Designing a minibinder for a cyanobacterial response regulator

The target is a response regulator receiver protein from Cyanophyceae.

Target sequence: MREPNKTPLIVVEDSDEDFEVLQLFMEDMAVANPIYRFTTGDKALDFLYRGQYKSAETATWPSMILLDLNLPGTDGREVLERLKQDEQFREIPIVIFTTNSDPRDIKFCYRKGANGYLIKPVRTEQFEKAVQAFVDYWLNTNTPPEWVELTGIE

Starting binder sequence: MNPIGRKLARDVEQARRDEDISLAIAVLADSKRFAEETDSPEDRRDYQSLRRQARAVILMLMRKARNQ

In silico complex, binder last:
């Protein structure tokens, strides 16, 4: 029988409360994607550059990355920039999910290739609505890139 | 149950009584973290039970807010 696997969602989030609420809502919404959480940008970069996403038996390209800007150590903006400058990883959708509402930071992230920008709501009910919108489009509607060999594309 | 677990148990009961969703979220996060950190299988089971209780309180309060 066919056992389709969803591709991983990478979440870079230092706040345990924000992550646990995010995970709770995604579970309640029946999200089937494996979720890999990293609390620092460096751990997320290590996971990608060391190819750890390939170790699963049905390993596939990550569906997308949900990235907070306010991280200890490597700044989330630096993570965004490094991944979008890399020919291997720039195709992965990166959606910013952060408390930062400064228009200059929003513009900076889009100029660096962010695929979306969600400002974290303070109220839990609005936080749930934001997560629902993200799930509906990015996980259930969007077609993420898959790893394919592009040999002969010219 | 160890003293940390007893405090988390009191907190989740208080969150339910006072309808304090922020306190329930704090218990959710702490119980998961302590379950991951402990070497005691008995304490891990206690923390996992508290995590489930906190989850139930949060979902109950969210449903109540939607039905207002």
């Amino acid at each position: 029988m066919r056992e389709p696997n969803k591709t991983p969602l990478i979440v870079v989030e230092d706040s345990d409360e924000d992550f646990e609420v995010l995970q709770l809502f995604m579970e309640d919404m029946a999200v089937a994607n494996p979720i890999y959480r990293f609390t620092t940008g460096d751990k997320a970069l290590d996971f990608l550059y060391r190819g750890q996403y390939k170790s699963a038996e049905t390993a596939t390209w990550p569906s997308m990355i949900l990235l907070d800007l306010n991280l200890p150590g490597t700044d989330g903006r630096e993570v965004l920039e490094r991944l979008k400058q890399d020919e291997q990883f720039r195709e992965i959708p990166i959606v910013i999910f952060t408390t930062n509402s400064d228009p200059r930071d929003i513009k900076f992230c889009y100029r660096k290739g962010a695929n979306g920008y969600l400002i974290k709501p303070v109220r839990t009910e609005q936080f749930e609505k934001a997560v629902q919108a993200f799930v509906d489009y990015w996980l259930n509607t969007n077609t993420p890139p898959e790893w394919v060999e592009l040999t002969g594309i010219e | 149950m160890n003293p940390i677990g007893r405090k988390l148990a009191r907190d989740v009961e208080q969150a339910r009584r006072d309808e304090d969703i922020s306190l329930a979220i704090a218990v959710l996060a702490d119980s998961k973290r302590f379950a991951e950190e402990t070497d005691s299988p008995e304490d891990r089971r206690d923390y996992q039970s508290l995590r489930r209780q906190a989850r139930a309180v949060i979902l109950m309060l969210m449903r109540k807010a939607r039905n207002q």

All structures and binding changes described here come from computer prediction, not from laboratory measurement.

Design 1. What does Lys32→Met, in the binder's second helix, do to the starting design?

Prediction: It is expected to hurt greatly. Lys32 lies against target Glu20, forms a salt bridge with it and hydrogen-bonds to target Gln23. Methionine keeps a long side chain but lacks the charged amine, which may be why the binder can no longer be placed reliably.

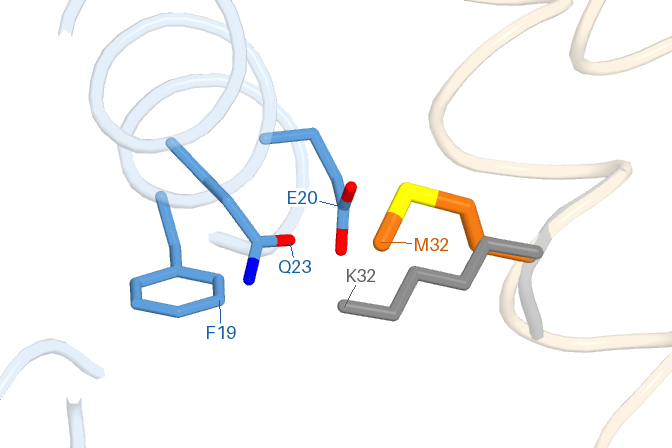
Lys32→Met overlaid on the earlier pose, with the old side chain gray, the new one orange and target Phe19, Glu20 and Gln23 blue. Each close-up shows one of several predicted models, with close polar atoms joined by dashes; the text counts only contacts that most of the models share.

Design 2. How does Leu28→Ala, one turn away, fare?

Prediction: Predicted affinity is much lower. Leu28 rests against target Glu20 and Leu24. Alanine is probably too short to cover that surface, and no clear binding mode emerges.

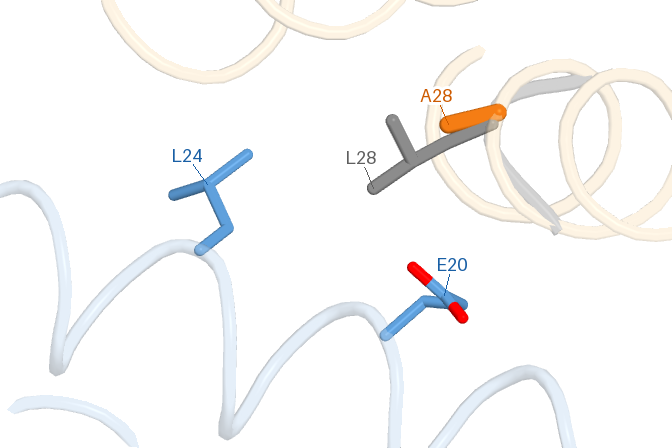
Leu28→Ala overlaid on the earlier pose, with target Glu20 and Leu24.

Design 3. What follows from Leu28→Ile + Lys32→Arg + Arg51→Ile?

Prediction: The design is far inferior by the score, and its placement is uncertain. Position 28 stays hydrophobic and position 32 positive, but both present new shapes where the binder meets target Glu20. Binder Arg51, in the third helix, has no stable contact to lose. The three effects cannot be separated.

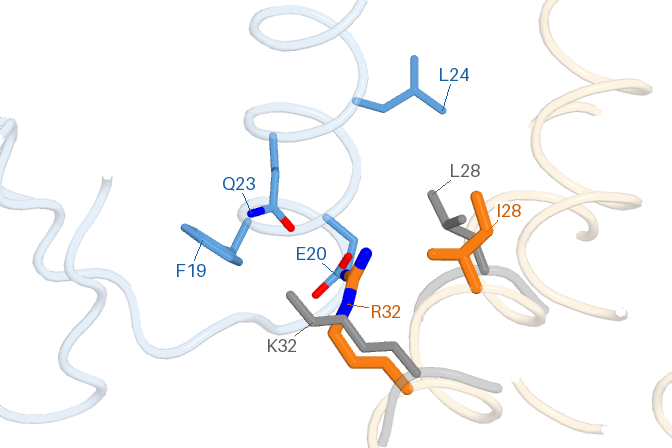
Leu28→Ile + Lys32→Arg on the earlier pose, with target Phe19, Glu20, Gln23 and Leu24.

Design 4. What is the effect of Met62→His in the third helix?

Prediction: It is predicted to be harmful. Met62 sits among target Phe25, Thr124, Glu125 and Glu128. With histidine the binder docks differently: the ring touches target Glu17, Val21 and Phe127 and hydrogen-bonds to target Asp18 and Thr124. A polar ring may suit the original site poorly, and new hydrogen bonds need not mean a better interface.

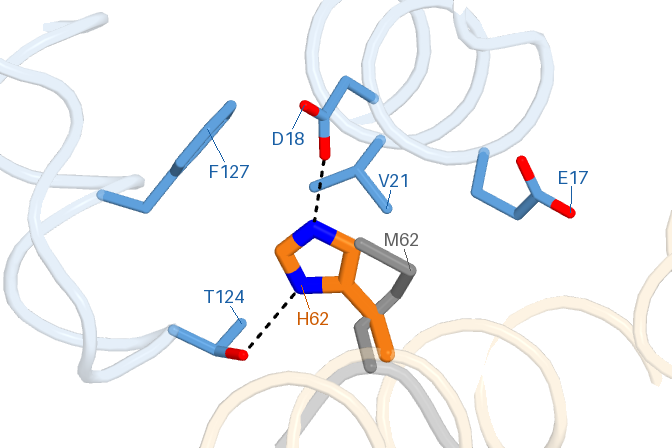
Met62→His with the old binder overlaid on the new pose, beside target Glu17, Asp18, Val21, Thr124 and Phe127.

Design 5. What does Arg33→Tyr do in the second helix?

Prediction: It is expected to hurt badly. Arg33 only grazes target Asp16, yet the tyrosine variant has no dependable pose. Losing a positive charge near an acidic surface could matter, but so slight a contact does not explain so large a drop.

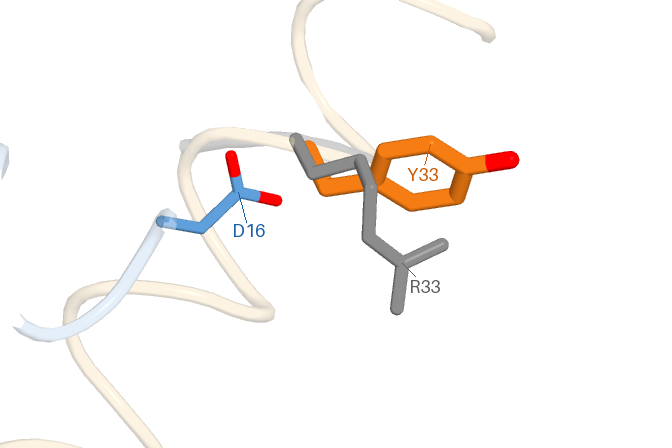
Arg33→Tyr on the earlier pose, with target Asp16.

Design 6. How does Arg51→Trp + Leu59→Val + Arg66→Glu, all in the third helix, compare?

Prediction: Predicted affinity is far lower, and the docking is unreliable. Binder Leu59 contacts target Leu24 and Asp28, which valine may not reach as well. Binder Arg66 forms a salt bridge with target Glu128, which glutamate would tend to repel. Either change, or the bulky tryptophan, could contribute.

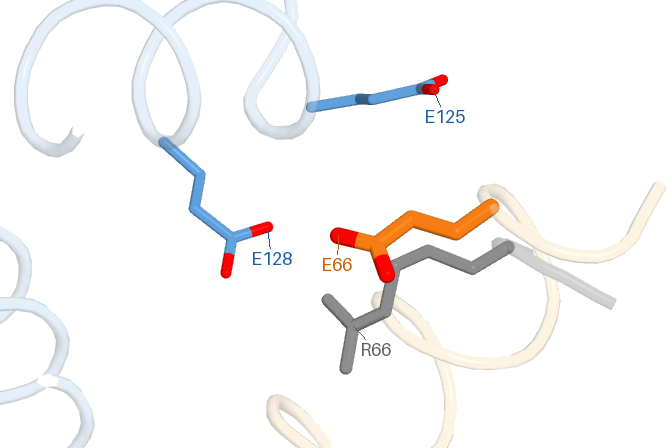
Arg66→Glu with target Glu125 and Glu128.

Design 7. What happens with Met62→Glu?

Prediction: It is predicted to be very harmful. A carboxylate replaces the hydrophobic side chain beside target Phe25, Glu125 and Glu128. Repulsion and the cost of burying a charge plausibly explain why no convincing complex forms in the model.

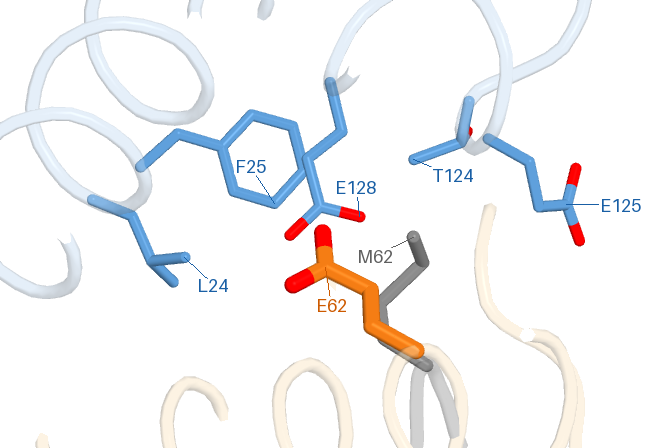
Met62→Glu on the earlier pose, with target Leu24, Phe25, Thr124, Glu125 and Glu128.

Design 8. What comes of Ile25→Phe + Ala65→Thr + Arg66→Lys?

Prediction: The design is much inferior by the score and lacks a trustworthy pose. Ile25, in the binder's second helix, fits against target Glu17 and Val21, where a phenyl ring may be too large. Threonine adds bulk where binder Ala65 brushes target Glu125, and lysine may pair differently with target Glu128. No single change can be blamed.

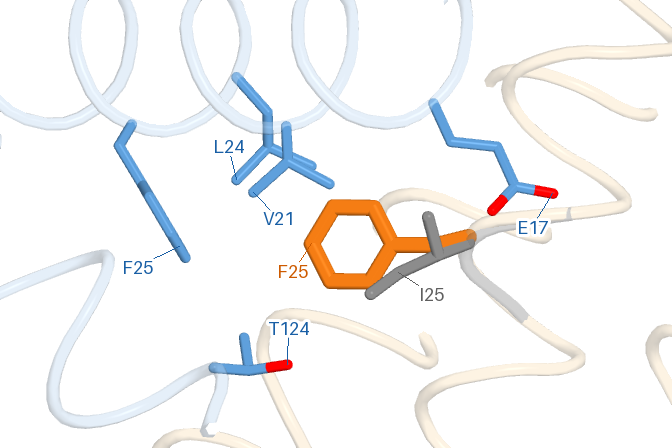
Ile25→Phe on the earlier pose, with target Glu17, Val21, Leu24, Phe25 and Thr124.

Design 9. What does Ile25→Gly do on its own?

Prediction: Predicted affinity is sharply lower. Glycine removes the side chain that meets target Glu17 and Val21, and it also tends to destabilize helices. Either effect could account for the binder's uncertain position.

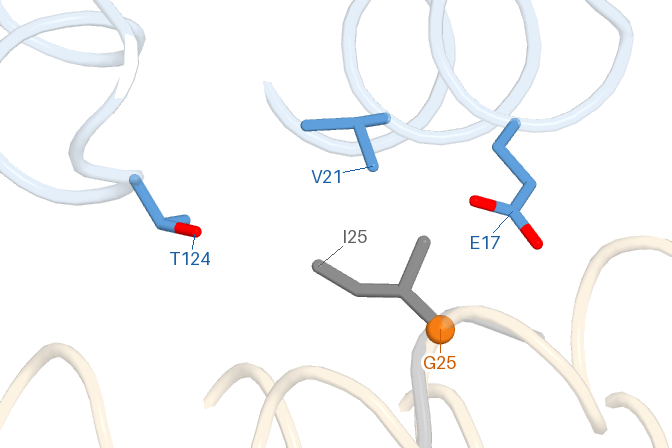
Ile25→Gly on the earlier pose, with target Glu17, Val21 and Thr124.

Design 10. How does Leu28→Val + Lys32→Asn + Arg51→Ser fare?

Prediction: The combination is expected to hurt severely, leaving no well-defined pose. Valine has less reach toward target Glu20 and Leu24, and neutral asparagine cannot form a salt bridge with that glutamate. Both are plausible causes, though neither is tested alone.

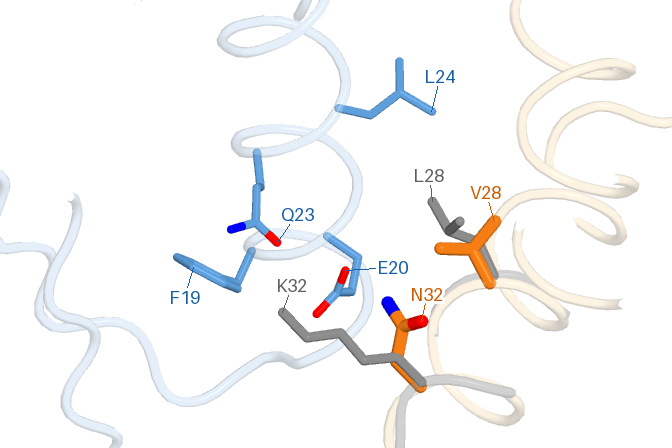
Leu28→Val + Lys32→Asn on the earlier pose, with target Phe19, Glu20, Gln23 and Leu24.

Design 11. What is the effect of Met62→Ile?

Prediction: It is predicted to be strongly harmful. Isoleucine is hydrophobic too, but the fit against target Phe25, Thr124, Glu125 and Glu128 is no longer modelled with confidence. Hydrophobicity alone seems insufficient, and the contacts do not reveal why.

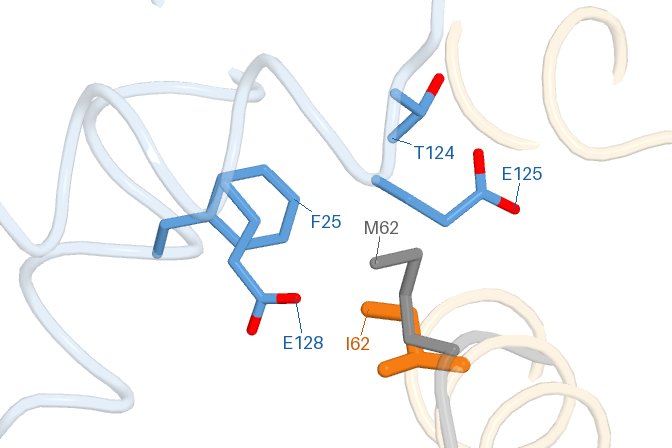
Met62→Ile on the earlier pose, with target Phe25, Thr124, Glu125 and Glu128.

Design 12. The starting binder is still the best design so far. What does Arg51→His do to it?

Prediction: It is expected to help. Arginine makes no lasting contact here, while histidine lightly touches target Glu20. The compact ring may fit the edge of the interface better, although this contact is too faint to settle the matter. His51 is carried forward.

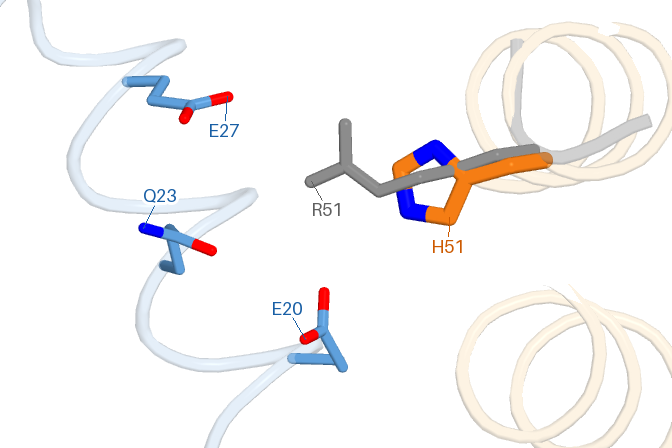
Arg51→His with target Glu20, Gln23 and Glu27.

Design 13. What happens when Phe34→Trp is added in the second helix?

Prediction: It is predicted to be harmless, with about the same result as the best design so far. Neither aromatic side chain steadily engages the target, which probably explains the tolerance. The binder keeps Phe34.

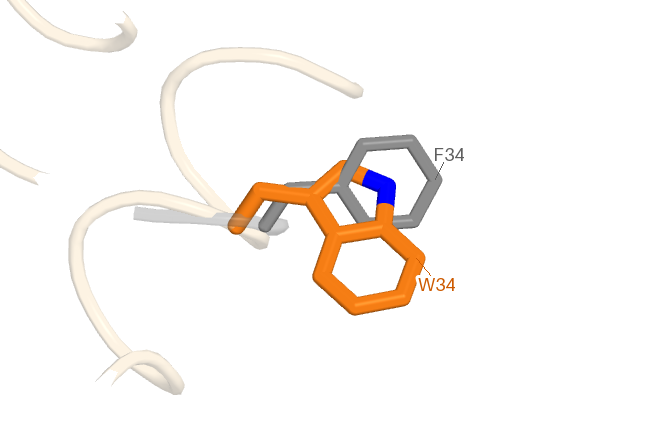
Phe34→Trp, with no target residue near enough to draw.

Design 14. What does Lys32→Met do now that the binder has His51?

Prediction: Predicted affinity is lower than for the best design so far. Methionine still lies against target Glu20, but the salt bridge is gone. Binder His51 gains a hydrogen bond to the same glutamate, apparently without making up for the lost charge pair. Lys32 stays.

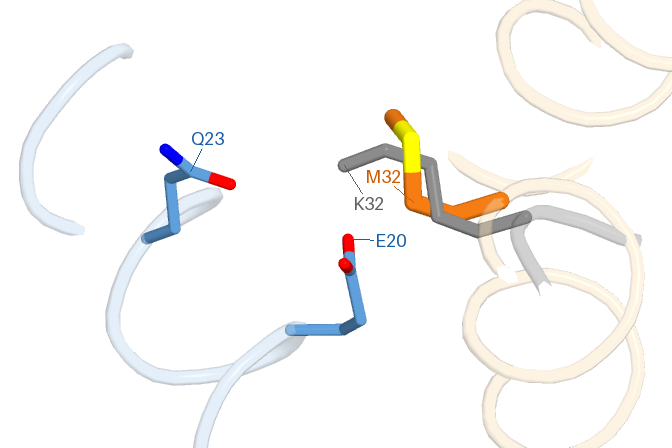
Lys32→Met with target Glu20 and Gln23.

Design 15. How does Ile4→Lys + Ile21→Val + Ser22→Asp compare?

Prediction: The design is superior by the score. In the binder's second helix, Val21 keeps isoleucine's contact with target Thr124, Asp22 now skims that threonine, and the unchanged Ile25 gains a contact with it. Binder Lys4, in the first helix, makes no regular contact, like the isoleucine it replaces. The second helix may settle more snugly against the target, but no one change can take the credit. All three are carried forward.

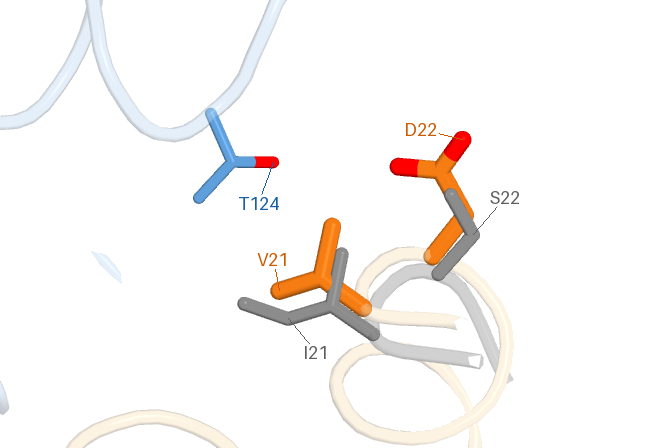
Ile21→Val + Ser22→Asp with target Thr124.

Design 16. What does Lys32→Glu do to this binder?

Prediction: It is expected to hurt greatly. Lysine pairs with target Glu20 and hydrogen-bonds to target Gln23, whereas glutamate would set acid against acid, and no reliable pose remains. Together with the methionine results, this suggests that positive charge matters here.

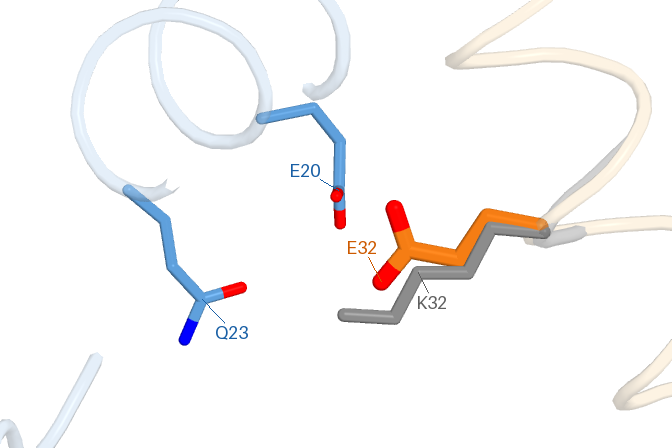
Lys32→Glu on the earlier pose, with target Glu20 and Gln23.

Design 17. What is the effect of Met62→Val?

Prediction: Predicted affinity is higher, and the change is kept. Valine retains the contacts with target Phe25, Thr124, Glu125 and Glu128. Binder Leu59 now reaches target Phe25, and binder Arg63 gains a salt bridge with target Asp28, so the smaller side chain may let the third helix sit closer. The similarly branched isoleucine fares very poorly, but in the starting binder, so either its extra carbon or the intervening changes could explain the contrast.

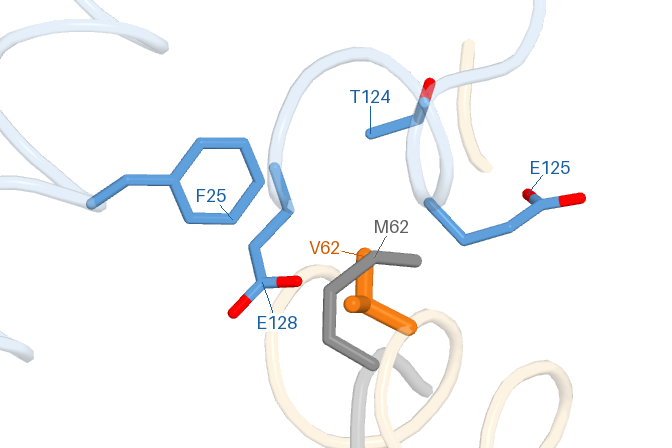
Met62→Val with target Phe25, Thr124, Glu125 and Glu128.

The best design overall is design 17, which carries Ile4→Lys + Ile21→Val + Ser22→Asp + Arg51→His + Met62→Val. Its predicted affinity is far higher than the starting binder's, and its interface is modelled with confidence.

Final binder sequence: MNPKGRKLARDVEQARRDEDVDLAIAVLADSKRFAEETDSPEDRRDYQSLHRQARAVILMLVRKARNQ

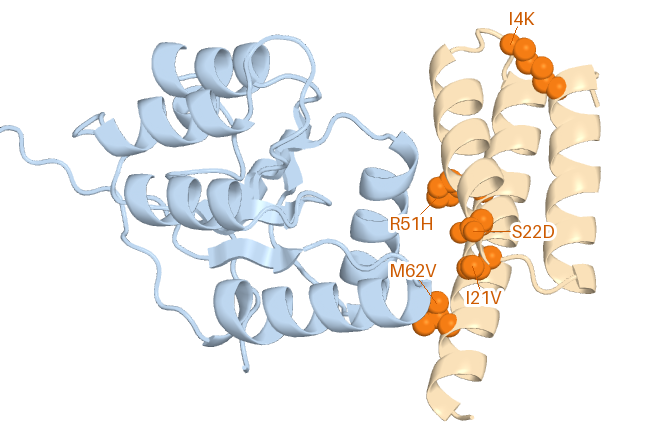
The final complex, with the target pale blue, the binder pale orange and side chains that differ from the start as orange spheres.

For this target, the predictions favor a hydrophobic face bordered by positive charges. On the binder's second helix, they favor Ile25 against target Glu17, Val21 and Thr124, and Leu28 against target Glu20, Val21 and Leu24. Binder Val21 meets target Thr124, and the small Ala29 lies against target Asp16 and Glu17. Lysine is the preferred residue at binder position 32, where it engages target Glu20 and Gln23.

On the third helix, they favor histidine at position 51 and a small hydrophobic valine at 62, against target Phe25, Thr124, Glu125 and Glu128. Binder Ile58 and Leu59 cover target Leu24, and binder Ala65 meets target Glu125. Binder Arg55 and Arg63 pair with target Asp28, and binder Arg66 with target Glu128, although none of these supporting residues is changed alone.

The predictions argue against cutting back the side chains at binder positions 25 and 28, neutralizing or reversing the charge at 32, placing tyrosine at 33, or using histidine or glutamate at 62. Even similar side chains deserve separate checks, as isoleucine and valine at position 62 show.